Interviewer: The target is a type II toxin-antitoxin system RelE/ParE family toxin from Alphaproteobacteria: MPLEILRSPAAEADLFDIWAFIAEDSVSAADRHLRRLMEVLHTLAAAPAMGRERGELAPGLRSFPVGNYALYYRIEGNSLILVRALNAARQAEPDLFID

The starting binder is a nanobody, numbered sequentially like the target: QVQLQESGGGLVQAGGSLRLSCAASGSLLLLYATGWYRQAPGKEREFVAGIDPLGTTYYADSVKGRFTISRDNAKNTVYLQMNSLKPEDTAVYYCAVDLRWSLSLSIYASGNMDYWGQGTQVTVSS

Designer: Every structure and binding outcome here comes from prediction, and none from measurement.

Interviewer: The first candidate is L30→E in the binder's CDR1 loop + L99→I in CDR3. The starting design has no reliable pose, so neither leucine has known contacts. What happens to binding?

Designer: It is predicted to deteriorate. This candidate cannot be placed reliably either, so contacts offer no explanation. The starting design remains the parent sequence.

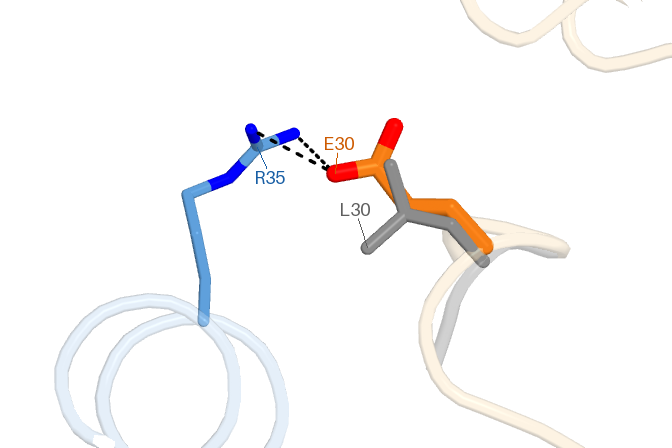
L30→E near target R35, with the old binder laid onto the new pose, the old side chain gray, the new orange and target residues blue. Each close-up shows one of several predicted models, with close polar atoms joined by dashes; only those that persist from model to model count as bonds in the text.

Interviewer: Would that same unplaced binder do better or worse after L99→E + L105→I, both in CDR3?

Designer: Better, by prediction, and this becomes the parent sequence. A pose emerges with binder E99 against target L6, despite the like charge of target E12 nearby. Binder I105 makes no steady contact, and I cannot say which mutation helps.

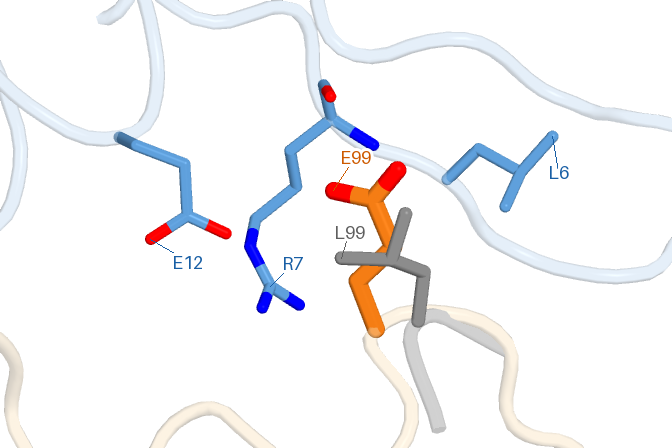
L99→E with target L6, R7 and E12.

Interviewer: Binder L31 makes a backbone hydrogen bond to target R7 and packs against L15 and M38, while binder L103 rests on target H42. Claim: L31→V + L103→Y binds about as well as the parent sequence. True or false?

Designer: True, as modelled, so the parent sequence stays. Binder V31 keeps the bond and touches target R7 and L15, but not M38. Binder Y103 meets target P2 and H42, bonding to the latter's backbone. Gains and losses may cancel.

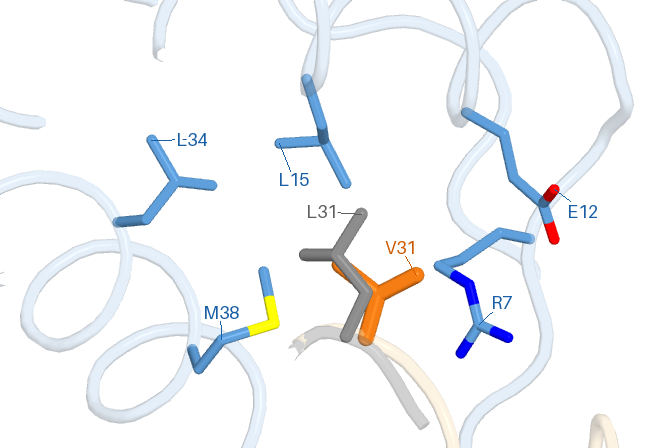
L31→V with target R7, E12, L15, L34 and M38.

Interviewer: Say we introduce L31→Y alone, replacing the leucine that lies against target L15 and M38. Gain, loss or no real change?

Designer: A large predicted loss, and the binder no longer settles into a reliable pose. That hydrophobic patch between the target's helices probably has room for leucine or valine, but not a bulky ring with a polar tip.

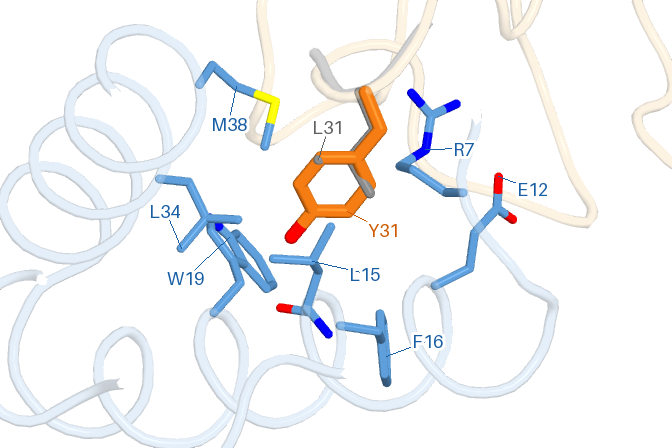
L31→Y with target residues including L15, F16, L34 and M38.

Interviewer: Binder R100 touches target E4 and L6. Binder W101 pairs backbone to backbone with target I5 and packs against I5, M38 and H42. How should R100→E + W101→K rank?

Designer: Below the parent sequence in predicted binding, with no trustworthy pose. Glutamate may be repelled by target E4, and lysine lacks tryptophan's broad packing face. Either could be responsible.

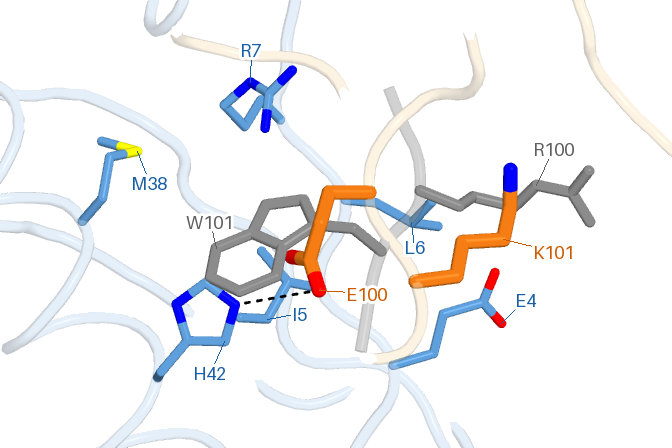
R100→E + W101→K with target E4, I5, L6, R7, M38 and H42.

Interviewer: L103→S shortens the binder side chain resting on target H42. Is this candidate predicted to be the better binder?

Designer: Yes, predicted far better, and it becomes the parent sequence. Binder S103 still touches target H42, so the contacts alone don't explain the gain. A small polar residue may simply sit more comfortably beside that histidine.

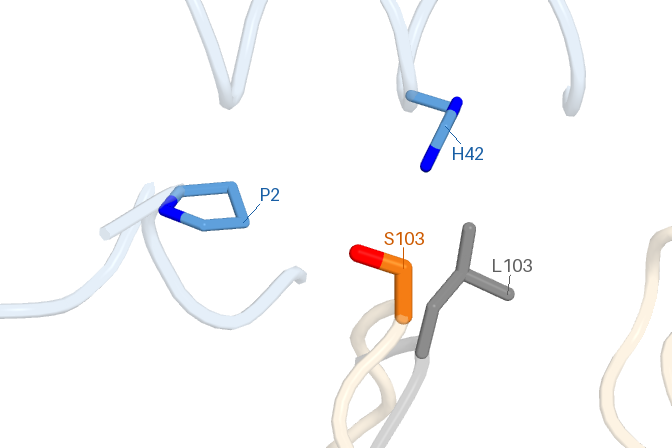
L103→S with target P2 and H42.

Interviewer: Binder Y32 packs against target E12 and hydrogen-bonds to it, while binder E99 now only grazes target I5, L6 and R7. What happens with Y32→R + E99→Y?

Designer: Predicted binding deteriorates sharply. Binder R32 forms a salt bridge with target E12 but also approaches the positive R7, and binder Y99 lies against target L6. Repulsion may offset the bridge, though both mutations could contribute.

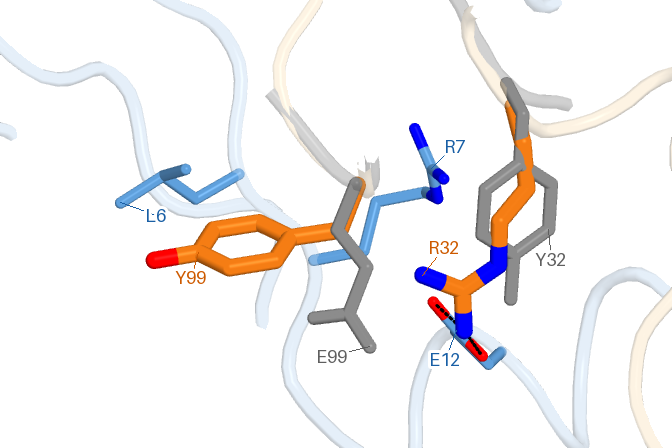
Y32→R + E99→Y with target L6, R7 and E12.

Interviewer: Would binding be better or worse after E99→Y alone, replacing just that lightly engaged glutamate?

Designer: Worse, the prediction says. Binder Y99 packs against target L6 and makes a backbone hydrogen bond to R7, but binder S103 loses target H42, so the ring may shift the loop. The milder drop suggests that Y32→R adds harm of its own in the paired candidate.

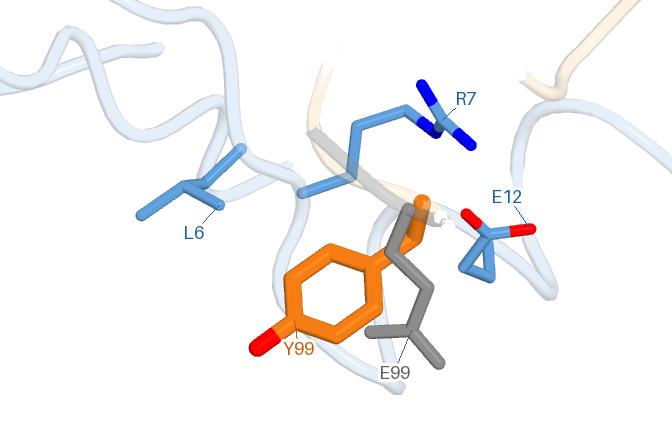
E99→Y with target L6, R7 and E12.

Interviewer: In CDR2, binder L54 makes a backbone hydrogen bond to target R35 and covers M38, E39 and H42. Binder R100 has a salt bridge to target E4 and touches L6. Claim: L54→G + R100→S leaves binding about equal. True or false?

Designer: False; it is predicted to bind far worse, without a dependable pose. Glycine removes the side chain lying on the target helix, and serine cannot form the salt bridge, so two supports probably go at once.

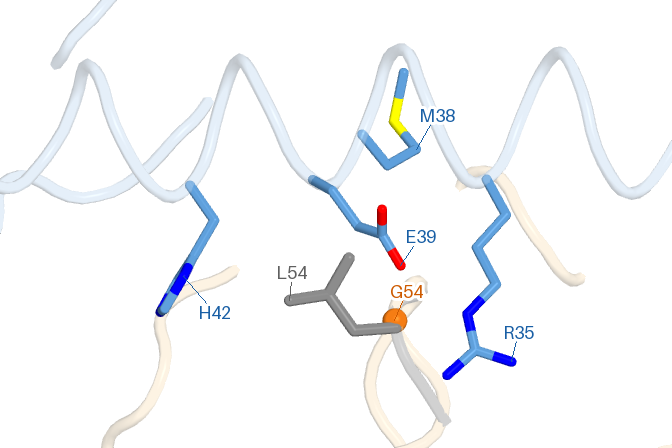
L54→G, laid onto the earlier design's pose, with target R35, M38, E39 and H42.

Interviewer: Binder S27 hydrogen-bonds to target E12, and binder S103 touches target H42. Say we introduce S27→H + S103→Y. Gain, loss or no real change?

Designer: A large computed loss. Binder H27 only brushes target E12. Binder Y103 reaches target P2, H42 and A45 and bonds to the H42 backbone, but binder L54 loses its bond to target R35, and binder W101 leaves target M38. The tyrosine may gain contacts at other residues' expense, though its effect isn't isolated.

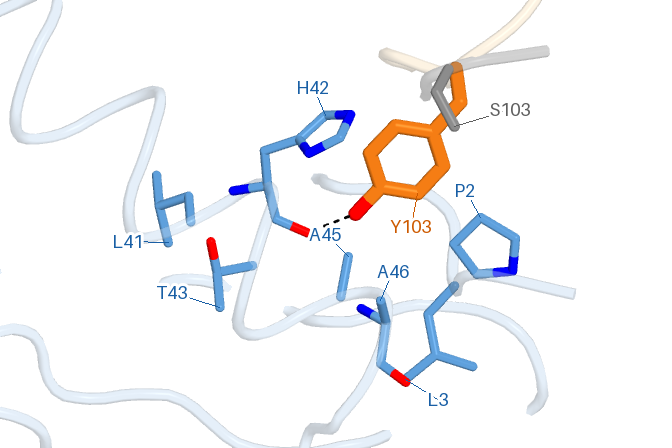
S103→Y with target residues including P2, H42 and A45.

Interviewer: E99→L + S103→L restores two original leucines, where the binder now skims target I5, L6 and R7 and touches H42. How should it rank?

Designer: Far below the parent sequence, by prediction. Contacts change little: binder L99 stays loosely engaged and binder L103 meets target H42. Undoing the favorable serine could account for the drop, so this says little about position 99.

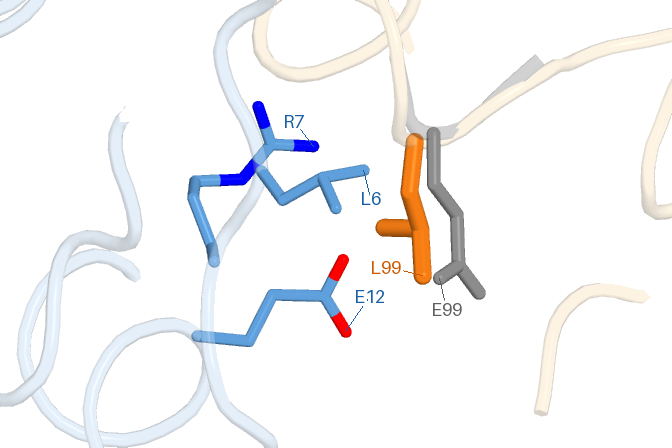
E99→L with target L6, R7 and E12.

Interviewer: Binder L31 and W101 both touch target M38, and make backbone bonds to target R7 and I5 respectively. Is L31→Y + W101→Y predicted to be the better binder?

Designer: No, predicted far worse, and its placement is uncertain. L31→Y is already very damaging alone in an earlier parent sequence, so I can't tell whether position 101 tolerates tyrosine.

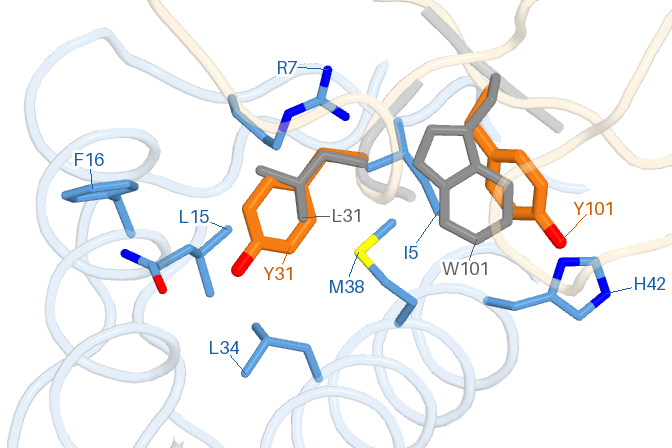
L31→Y + W101→Y with target residues including I5, L15, M38 and H42.

Interviewer: Binder Y32 hydrogen-bonds to target E12, and binder R100 pairs with target E4. What happens to binding with Y32→I + R100→M?

Designer: It is expected to deteriorate greatly, and no convincing pose remains. Both replacements are nonpolar, which probably deprives the two target glutamates of their polar partners.

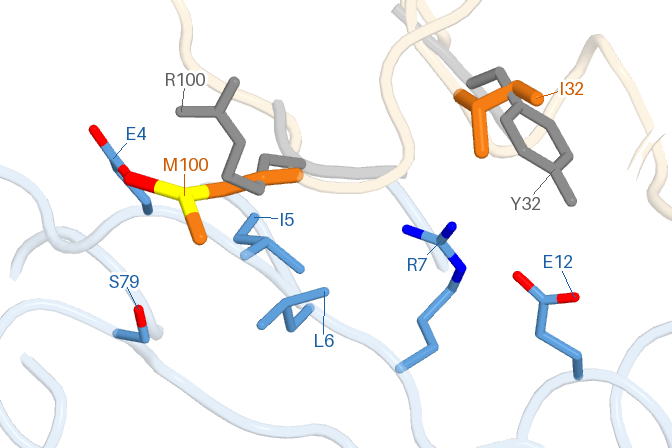
Y32→I + R100→M with target residues including E4, L6, R7 and E12.

Interviewer: Binder L30 leans on target L34, and neighboring binder L31 on target L15 and M38. Would binding be better or worse after L30→W + L31→P?

Designer: Much worse, as modelled. Binder W30 spreads over target L15, L34 and M38. Binder P31 keeps the backbone bond to target R7 but loses L15 and M38, and binder L28 comes off target W19. The bulky ring or the rigid proline may distort CDR1.

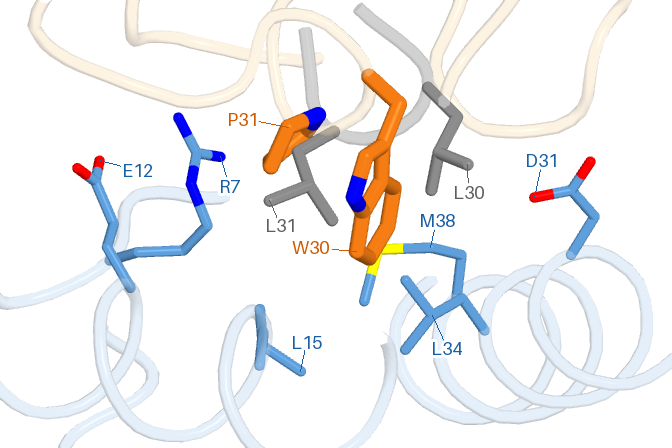
L30→W + L31→P with target residues including R7, L15, L34 and M38.

Interviewer: Binder L54 lies across target M38, E39 and H42, and binder S102 touches target E4. Claim: L54→F + S102→G and the parent sequence bind about equally. True or false?

Designer: False; predicted binding is far worse, with no reliable pose to inspect. Phenylalanine may be too wide for that helix surface, or glycine may make CDR3 too flexible.

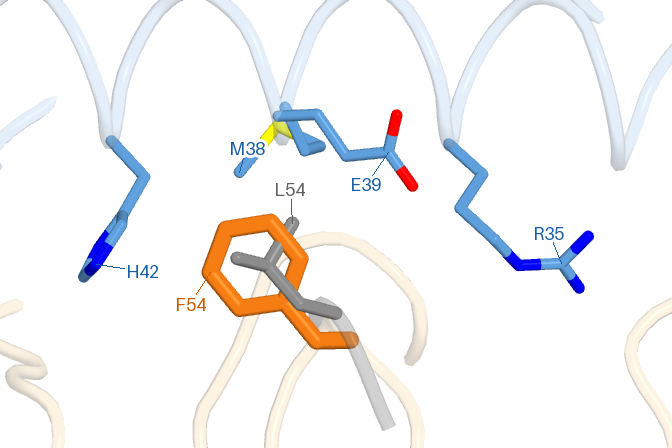
L54→F with target R35, M38, E39 and H42.

Interviewer: Binder L28 sits against target F16 and W19, and binder Y32 bonds to target E12. Say we introduce L28→F + Y32→W. Gain, loss or no real change?

Designer: A predicted gain, making this the parent sequence. Both new residues keep those partners, and binder F28 adds a backbone hydrogen bond to target E12. Binder framework residues N73 and A74 now reach target W19, although binder S27 loses its bond to target E12, and binder W101 and S103 leave target H42. Aromatic packing by F28 is a plausible cause, but the mutations come together.

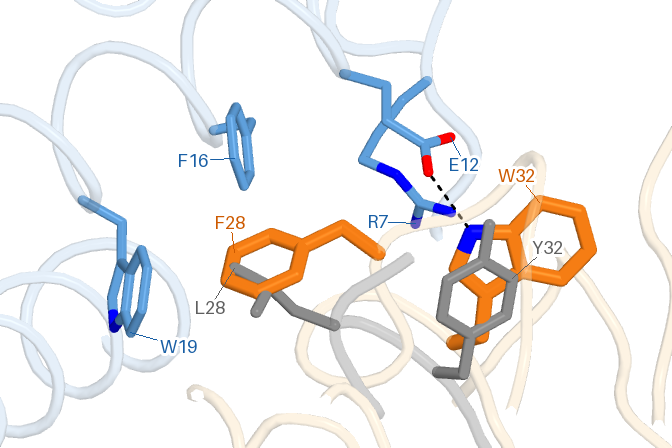
L28→F + Y32→W with target R7, E12, F16 and W19.

Interviewer: Binder W32 bonds to target E12, and binder L54 still bonds to target R35 and covers M38, E39 and H42. How should W32→Y + L54→M rank?

Designer: Above the parent sequence in predicted binding, so both mutations carry forward. Binder Y32 holds target E12. Binder M54 keeps the helix packing without the bond to target R35, and binder W101 and S103 regain target H42. Flexible, unbranched methionine may fit the helix better, though the restored tyrosine could also help.

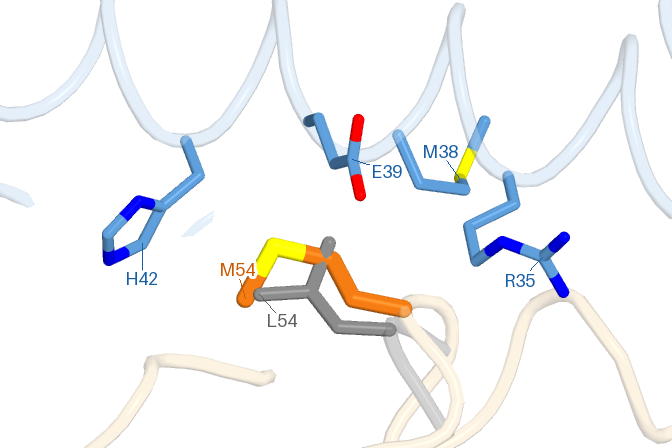
L54→M with target R35, M38, E39 and H42.

Interviewer: Y32→E replaces the binder ring that packs against and bonds to target E12. Is this candidate predicted to be the better binder?

Designer: No, predicted worse. Binder E32 forms a salt bridge with target R7 but sits near the negative E12. This mirrors arginine at the same position: with opposite target charges side by side, either charge probably meets repulsion along with attraction.

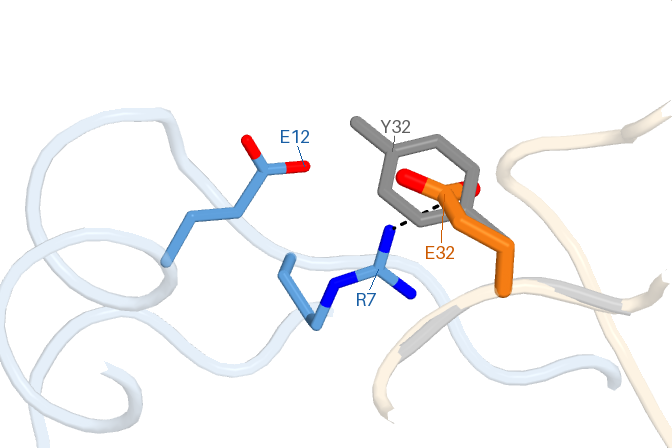
Y32→E with target R7 and E12.

Interviewer: Which design comes out best overall?

Designer: The one carrying L28→F + L54→M + L99→E + L103→S + L105→I. It has a confidently modelled interface and is predicted to bind far better than the start: QVQLQESGGGLVQAGGSLRLSCAASGSFLLLYATGWYRQAPGKEREFVAGIDPMGTTYYADSVKGRFTISRDNAKNTVYLQMNSLKPEDTAVYYCAVDERWSSSISIYASGNMDYWGQGTQVTVSS

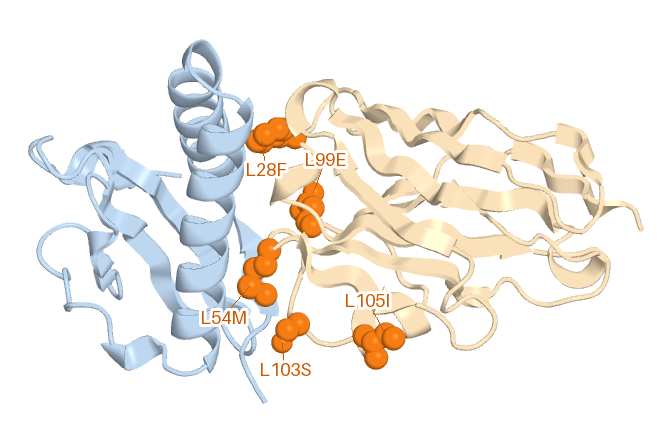
The whole final complex, with the target pale blue, the binder pale orange and the side chains that differ from the start as orange spheres.

Interviewer: What does this target want from a binder?

Designer: The predictions favor well-fitted hydrophobic side chains along its helices: binder F28 against target F16 and W19, binder L30 against target L34, a modest aliphatic residue at binder 31 against target L15 and M38, and binder M54 across target M38, E39 and H42. The framework contributes too, with binder N73 bonding to target D31 and binder A74 touching target W19 and V27.

Along the target's strand, they favor backbone hydrogen bonds from binder L31 and E99 to target R7, and from binder W101 to target I5, with the tryptophan ring reaching the helix. The preferred polar partners are arginine at binder 100 for target E4, a neutral, hydrogen-bonding aromatic at binder 32 for target E12, and a small serine at binder 103, which hydrogen-bonds to target H42 in the final model.

Single mutations argue against tyrosine at binder 31 or 99, glutamate at 32 and leucine at 103. Paired mutations suggest, less firmly, avoiding arginine or isoleucine at 32, glycine or phenylalanine at 54, and replacement of R100 or W101. Extra contacts from a larger side chain do not by themselves mean better predicted binding.